Scientist: One tryptophan stands out on this target, in a loop just after a pair of cysteines spaced the way zinc-binding cysteines often are. The target is the transcription factor zinc-finger domain-containing protein from Halodesulfovibrio spirochaetisodalis, and the binder is an 81-residue minibinder. These are the sequences we start from.

Target: MVKYIEIEKSGQIYCSDCEQGWIKKFFLKKIKKDIFVCDECESLWFSLKGIILEQSDFFTGYLKRKGYITTEGFDDWDSILEDGDYVNFDEIKDFVEKHKIKVVVLE

Starting binder: MEEYLKLLSPEEREFIELAIERLGEVVESMSEDEVLRLGAELARFYFRFEGRPKSDEERKRREALKMALMIGLIEEKRRRQ

Folding the sequences together gives this model.
């Protein structure tokens, strides 16, 4: 469990692993579920609460291990993923408040 | 790989070639998962002083560099095996 989270004033959530990227939502078509990915270091979580509670996986590594991509050329990304928006803090605010997780607002 | 390279500058392509040349022996002993992580970290390193991308076009180009590095290093590892 992370001790605190860093956010922008507009609500984007900084990745706790690299502290540089923002967490973006994708819909993974093969499992019909949302996944959450740092847009720089590719830390991967399978639930919104998992960003706080769970150790990350590696996005490209996970997709390769599952056989969804080959990394041998141009993969058909539209058949694998649908892009979503960056996760906003409002989506986890109640969970963060319930568990008394500190929030740092960055410039 | 050719689709990603089309989006990149000569300087970015040169960086990929240098990475493959300098890291080819190192990646031979790494797992494929570790090599993919290295590719992502090299792309992050390349843009380390430039802040967040200012447009979708810049974002797509940075993703293309990352993919090209991942693919290039994996191909080099496989070629050496």
């Amino acid at each position: 469990m992370v001790k605190y989270i860093e956010i922008e004033k507009s609500g984007q959530i900084y990745c706790s692993d690299c502290e540089q990227g923002w967490i973006k939502k994708f819909f993974l078509k093969k499992i019909k579920k949302d996944i959450f990915v740092c847009d720089e270091c590719e830390s991967l979580w399978f639930s919104l609460k998992g960003i706080i509670l769970e150790q990350s996986d590696f996005f490209t590594g996970y997709l390769k291990r599952k056989g969804y991509i080959t990394t041998e050329g141009f993969d058909d990304w539209d058949s694998i993923l649908e892009d979503g928006d960056y996760v906003n803090f409002d989506e986890i605010k109640d969970f963060v408040e319930k568990h008394k997780i500190k929030v740092v607002v960055l410039e | 790989m050719e689709e990603y390279l089309k989006l990149l500058s000569p300087e970015e392509r040169e960086f990929i070639e240098l990475a493959i040349e300098r890291l080819g022996e190192v990646v031979e002993s790494m797992s494929e998962d570790e090599v993919l992580r290295l590719g992502a970290e090299l792309a992050r390193f390349y843009f380390r002083f430039e802040g967040r991308p200012k447009s979708d076009e810049e974002r797509k180009r940075r993703e293309a560099l990352k993919m090209a590095l991942m693919i290039g290093l994996i191909e080099e590892k496989r070629r050496r095996q």

What surrounds that tryptophan?

Colleague: It is W22, and the binder's loop residue R52 lies against it while pairing with the target's acidic D39 and E40. Further along, the target shows a greasy patch of F58, F74 and W77, a basic pair, K64 and R65, and more acids at E42 and E72. The binder covers all this mainly with helices 3 and 4. Keep in mind that the poses and the binding changes are both computed, the changes by a model that judges predicted interfaces, and nothing here is measured.

Scientist: Start with the greasy patch. The first candidate is L36F. L36 sits in the binder's helix 3 and packs on the target's F58, T60, K64 and T71. Is the edit enhancing, neutral or detrimental?

Colleague: Detrimental, by prediction, so L36 stays. F36 touches the same four target residues, but elsewhere Y4 loses its hydrogen bond to W77 and M67 its packing there. Perhaps the bulkier ring fits only by disturbing its neighbors.

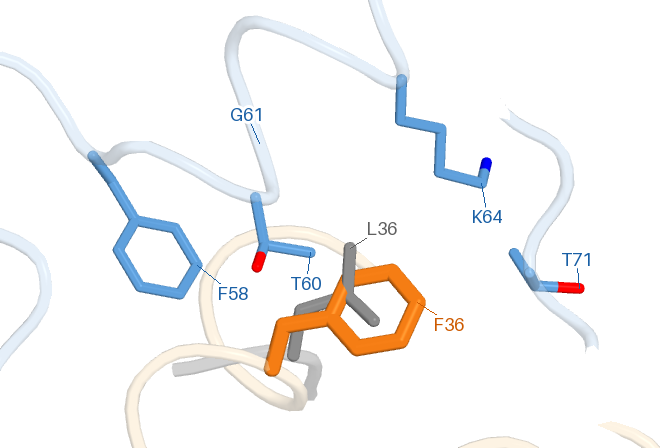
Close-up of L36F, with the old side chain in gray, the new one in orange and the target's F58, T60, G61, K64 and T71 in blue. In every panel, a dashed line is a polar contact in that particular model; the discussion ignores those that don't recur across predictions.

Scientist: Next is E3K, in helix 1. E3 packs on the target's F74. Would the complex be more or less stable with lysine there?

Colleague: More stable, the model predicts, and E3K joins the current lead. K3 gives up F74 and forms a salt bridge with the target's D75. The likely reason is charge, since a basic residue suits an acidic neighbor better than a glutamate does.

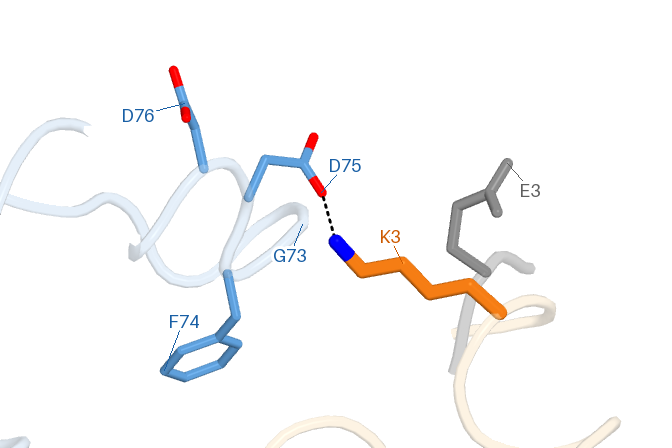
Close-up of E3K with the target's G73, F74, D75 and D76.

Scientist: Now the loop residue beside the tryptophan. The candidate is R52E. R52 packs on the target's W22, pairs with D39 and E40, and hydrogen-bonds to Y86. What is the consequence?

Colleague: Decline, and a large one by prediction, so R52 is kept. The model can't place E52 reliably against the target. Putting a negative charge where R52 met two acids probably swaps attraction for repulsion.

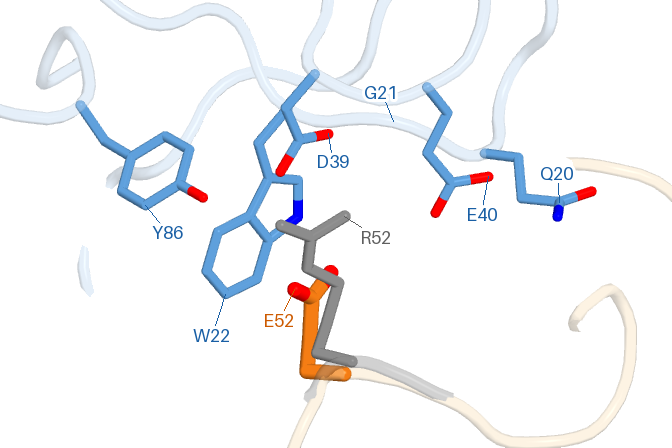
Close-up of R52E, laid onto the earlier design's pose, with the target's Q20, G21, W22, D39, E40 and Y86.

Scientist: Over to helix 4 and M67L. M67 packs on the target's F74 and W77. How does this candidate rank against the current lead?

Colleague: Level with it, as far as the model can tell, and M67 stays in place. L67 packs on the same two aromatic residues. Both side chains are greasy and of similar size, which may be all this spot asks for.

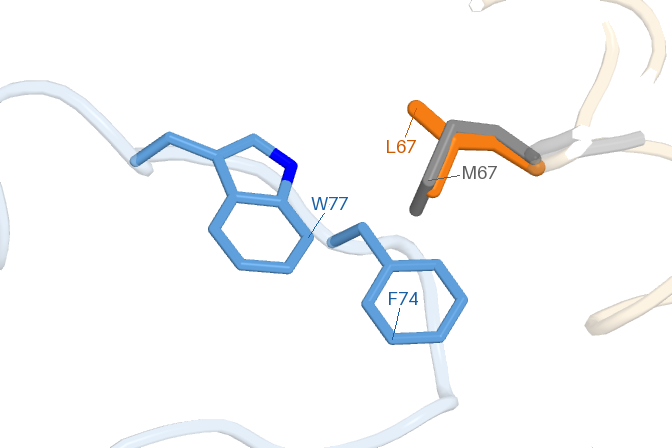
Close-up of M67L with the target's F74 and W77.

Scientist: Near the end of helix 4, the candidate is R78M. R78 pairs with the target's E72 and hydrogen-bonds to T71, though it also sits near K64, which carries the same charge. Does the edit make the binder less effective?

Colleague: Yes, less effective, by prediction, and R78 remains. M78 keeps only a faint contact with T71. Methionine has no charge to offer E72, and losing that pairing seems to outweigh any relief from being near K64.

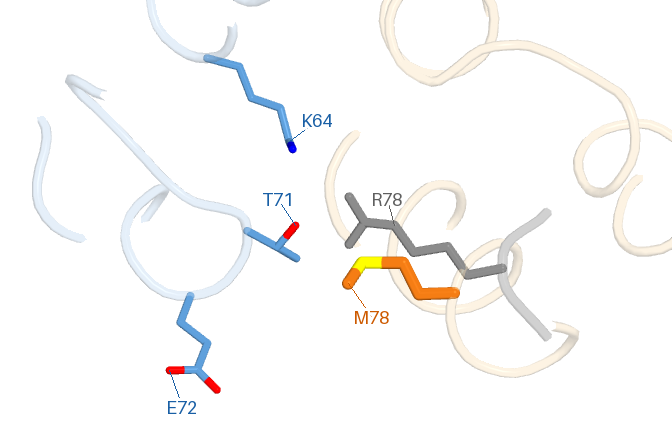
Close-up of R78M with the target's K64, T71 and E72.

Scientist: K66R is also in helix 4. K66 packs on the target's E42 and forms a salt bridge with it. Enhancing, neutral or detrimental?

Colleague: Enhancing, on the model's reading, and K66R is carried forward. R66 keeps both contacts with E42 and adds a hydrogen bond to the backbone of D39. Arginine has more hydrogen-bonding groups than lysine, which may let it serve both partners.

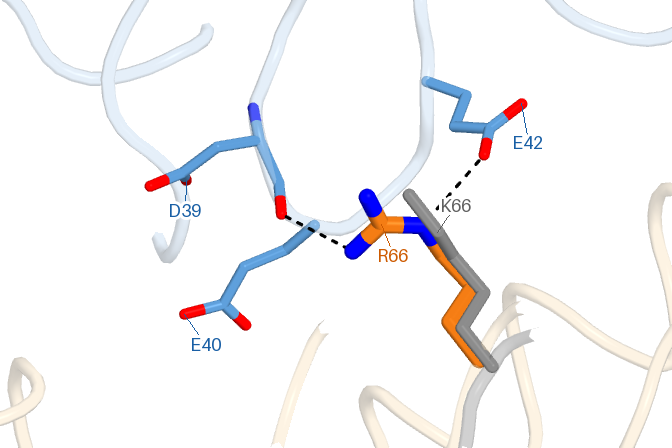
Close-up of K66R with the target's D39, E40 and E42.

Scientist: Now a double candidate in helix 3, D33S/L36V. D33 pairs with the target's R65, while L36 packs on F58, T60 and F74. More stable or less?

Colleague: Much less stable, according to the prediction, so neither edit is kept. Neither new side chain has a dependable placement on the target. Serine lacks the charge for R65 and valine is smaller than leucine, so both could contribute, but this pair can't divide the blame.

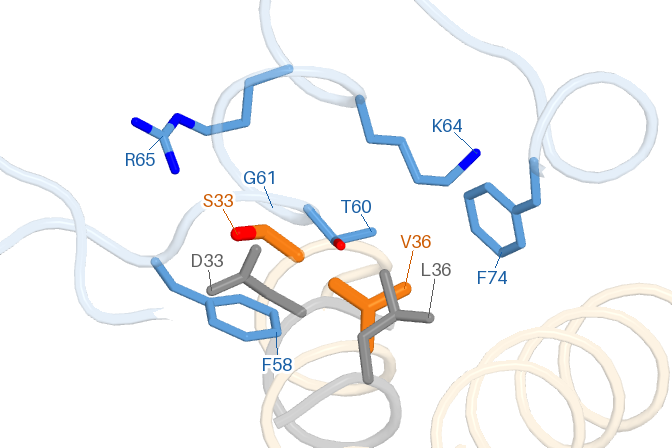
Close-up of D33S/L36V with the target's F58, T60, G61, K64, R65 and F74.

Scientist: One position further along helix 3, the candidate is R37V. R37 packs on the target's F58. What is the effect?

Colleague: Decline, again a large one in the model's estimate, and R37 stays. V37 still touches F58, but the nearby D33 loses its salt bridge with R65. Valine is much smaller than arginine, so it may cover F58 less well, though that alone hardly accounts for so big a drop.

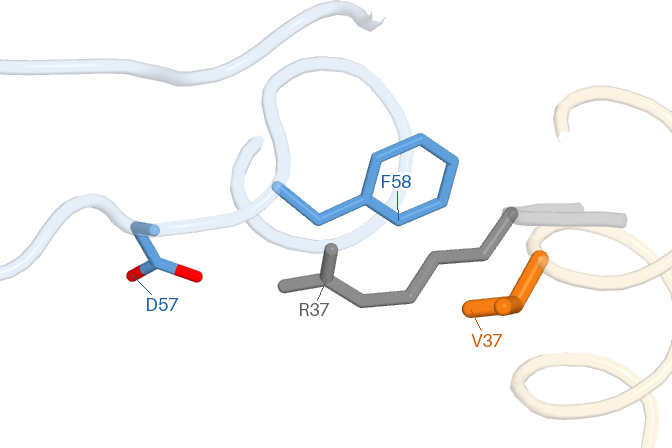
Close-up of R37V with the target's D57 and F58.

Scientist: The next candidate is E32A/R48G. E32, in helix 3, forms a salt bridge with the target's K64. R48, in a loop, only grazes Q20. Where does it rank?

Colleague: Far below the current lead, by prediction, and both edits are dropped. A32 still rests on K64 but can't pair with it, and G48 has no lasting contact with the target. The lost charge at 32 is a plausible cause, but the edits came together, so glycine in the loop may matter too.

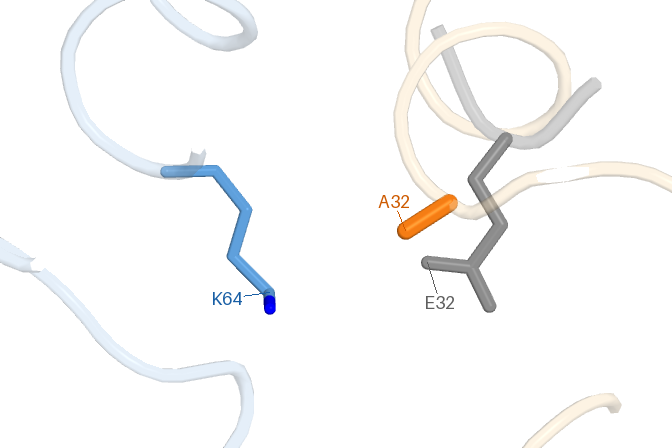
Close-up of E32A with the target's K64.

Scientist: In helix 4 there is R59K. R59 hydrogen-bonds to the target's Y86. Does lysine make the binder less effective?

Colleague: Yes, less effective, the model expects, so R59 is kept. K59 hardly reaches Y86, and the hydrogen bond is gone. Lysine has the same charge but fewer hydrogen-bonding groups, which may be the difference.

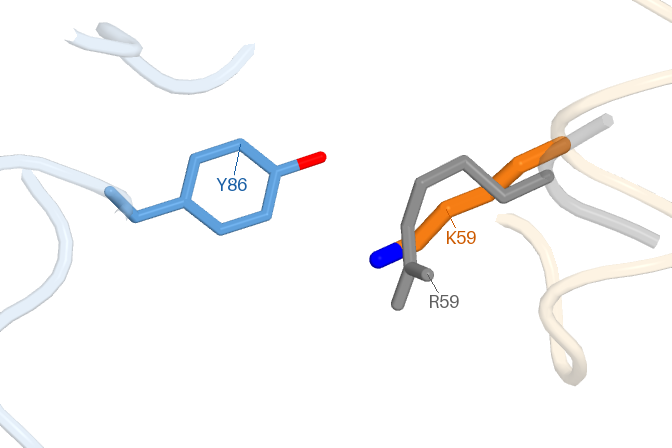
Close-up of R59K with the target's Y86.

Scientist: Back to position 33, this time with D33E alone. D33 pairs with the target's R65. Enhancing, neutral or detrimental?

Colleague: Enhancing, in the prediction, and D33E enters the current lead. E33 keeps the salt bridge with R65 and also packs on G61. The charge is unchanged and the side chain is longer, so the extra reach probably helps.

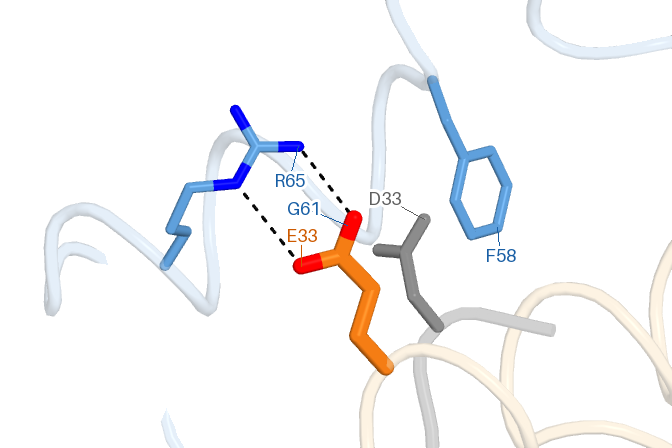
Close-up of D33E with the target's F58, G61 and R65.

Scientist: Another double candidate, M1K/R62K. M1, at the start of the chain, has no lasting contact with the target. R62, in helix 4, forms a salt bridge with E40. More stable or less?

Colleague: Far less stable, as modelled, and neither edit is taken up. Yet K62 still pairs with the target's E40, and K1 touches nothing steadily. The contacts don't explain the size of this loss, and the pair doesn't show which edit causes it.

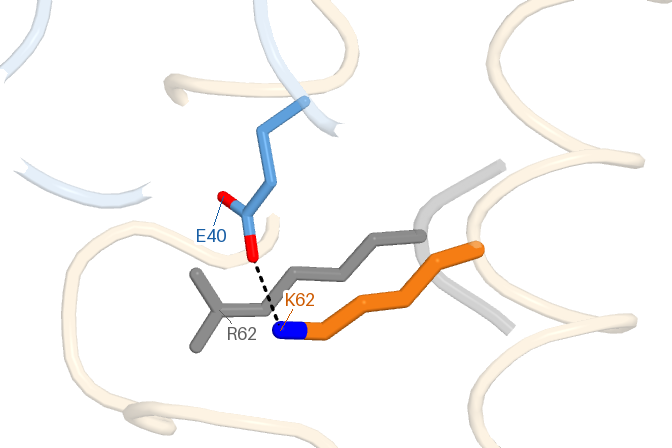
Close-up of R62K with the target's E40.

Scientist: Position 52 again, with R52L. In the current lead's predicted pose, R52 pairs with the target's E6, packs on Y14 and Q20, and hydrogen-bonds to the backbone of E19, while its own backbone bonds to Q20. One word?

Colleague: Decline, and once more a large one by prediction, so R52 stays. L52 keeps only its packing on Y14. The arginine's acidic partners vary from one predicted pose to another, but a leucine can't pair with any of them, which probably explains the loss.

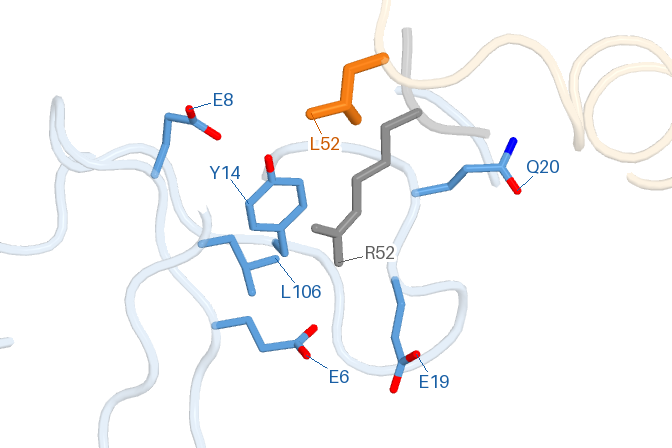
Close-up of R52L with the target's E6, E8, Y14, E19, Q20 and L106.

Scientist: In helix 1, the candidate is Y4L. Y4 hydrogen-bonds to the backbone of the target's F74. How does it rank?

Colleague: Level with the current lead, by the model's estimate, and Y4 is left alone. L4 has no lasting contact with the target, so that hydrogen bond seems to add little. R52 does gain one to Y86, which might offset part of the loss.

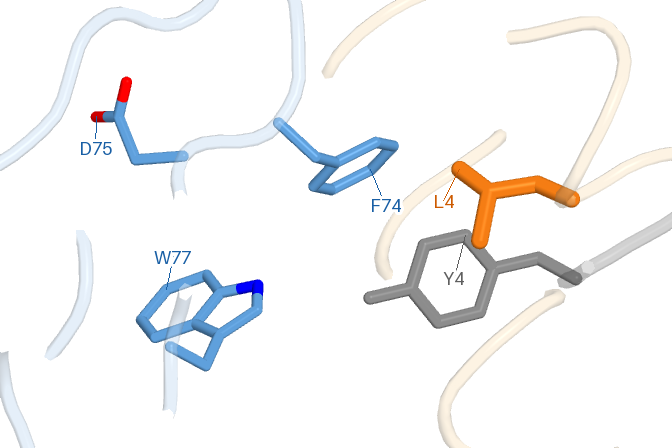
Close-up of Y4L with the target's F74, D75 and W77.

Scientist: Then Y4N/R37Y. Y4 has that same bond to the backbone of F74, and R37 packs on the target's F58. Is this binder less effective?

Colleague: No, about equally effective, the prediction says, and the current lead doesn't change. N4 touches nothing steadily, while Y37 still packs on F58. A large aromatic side chain may cover F58 well enough to stand in for arginine, though two edits together could hide opposing effects.

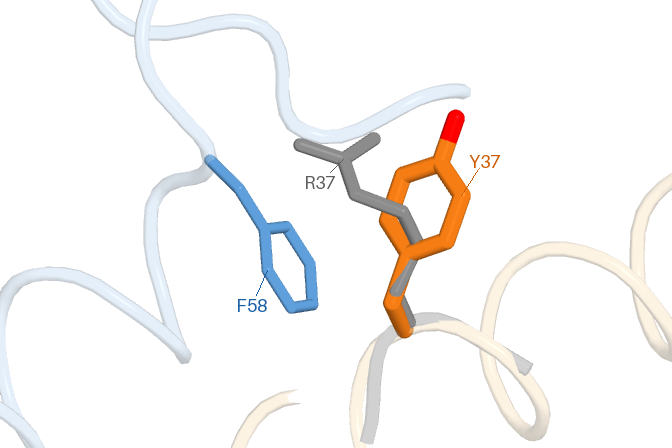
Close-up of R37Y with the target's F58.

Scientist: Next is S9T/R44T. S9, in a loop, has no lasting contact with the target. R44, in helix 3, packs on C18 and C41. Enhancing, neutral or detrimental?

Colleague: Enhancing, by prediction, and both edits go into the current lead. T44 packs on C18, its side chain hydrogen-bonds to the backbone of E40 and C41, and its own backbone bonds to Q20. A small polar residue seems to suit this spot, but T9 came along with it, so the gain can't be assigned to T44 alone.

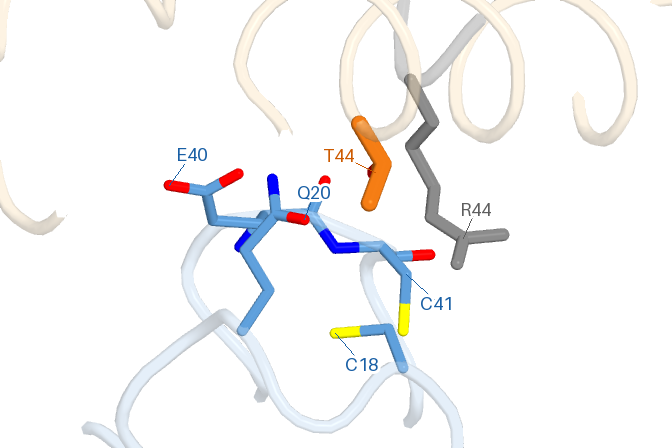
Close-up of R44T with the target's C18, Q20, E40 and C41.

Scientist: And R37K/R52A. R37 packs on the target's F58. R52 packs on W22, pairs with D39 and E40, and hydrogen-bonds to the backbone of Q20. More stable or less?

Colleague: Less stable, the model predicts, so both arginines stay. K37 still packs on F58, but A52 keeps only W22. Losing the charge at 52 is the likelier cause, given the other candidates there, though this pair doesn't prove it.

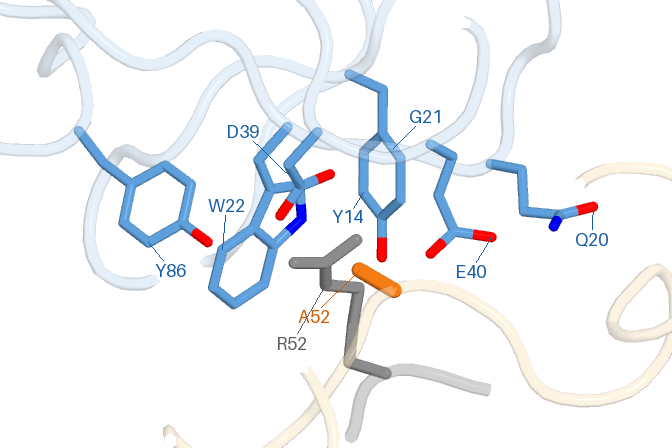
Close-up of R52A with the target's Y14, Q20, G21, W22, D39, E40 and Y86.

Scientist: So which design is best overall?

Colleague: The one carrying E3K, S9T, D33E, R44T and K66R, predicted to bind far better than the starting binder.

Final binder: MEKYLKLLTPEEREFIELAIERLGEVVESMSEEEVLRLGAELATFYFRFEGRPKSDEERKRREALRMALMIGLIEEKRRRQ

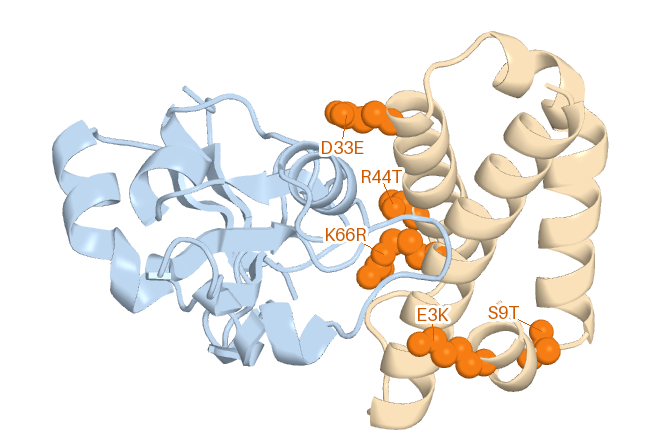
The whole final complex, with the target in pale blue, the binder in pale orange and the side chains that differ from the start as orange spheres.

Scientist: What does this target want from a binder, then?

Colleague: The predictions favor matching its charges first. R52 matters most clearly. Glutamate and leucine there each cost a lot, and alanine appears in a losing pair, so keep a long basic side chain facing the acids around W22. R78 should stay basic for E72, and lysine at 3 suits D75.

Scientist: Is any basic residue good enough?

Colleague: Not everywhere. Arginine is favored over lysine at 59, beside Y86, and at 66, beside E42 and D39. It may be at 62 too, but that edit was tried only alongside M1K.

Scientist: And opposite the target's own basic residues?

Colleague: Acids. Glutamate beats aspartate at 33, facing R65. Glutamate at 32 pairs with K64 and looks worth keeping, though its only test was shared with R48G.

Scientist: That leaves the greasy patch.

Colleague: Leucine at 36 is the safest choice, since phenylalanine alone does worse and valine fails in a pair. At 67, methionine and leucine look interchangeable. Position 37 seems to need size over F58: valine is costly, while tyrosine holds level in a pair. Position 4 looks forgiving. Near the cysteines, threonine at 44 looks promising, with its credit shared with S9T. Above all, avoid an acid or a greasy residue at 52, and don't trim the side chains that cover F58.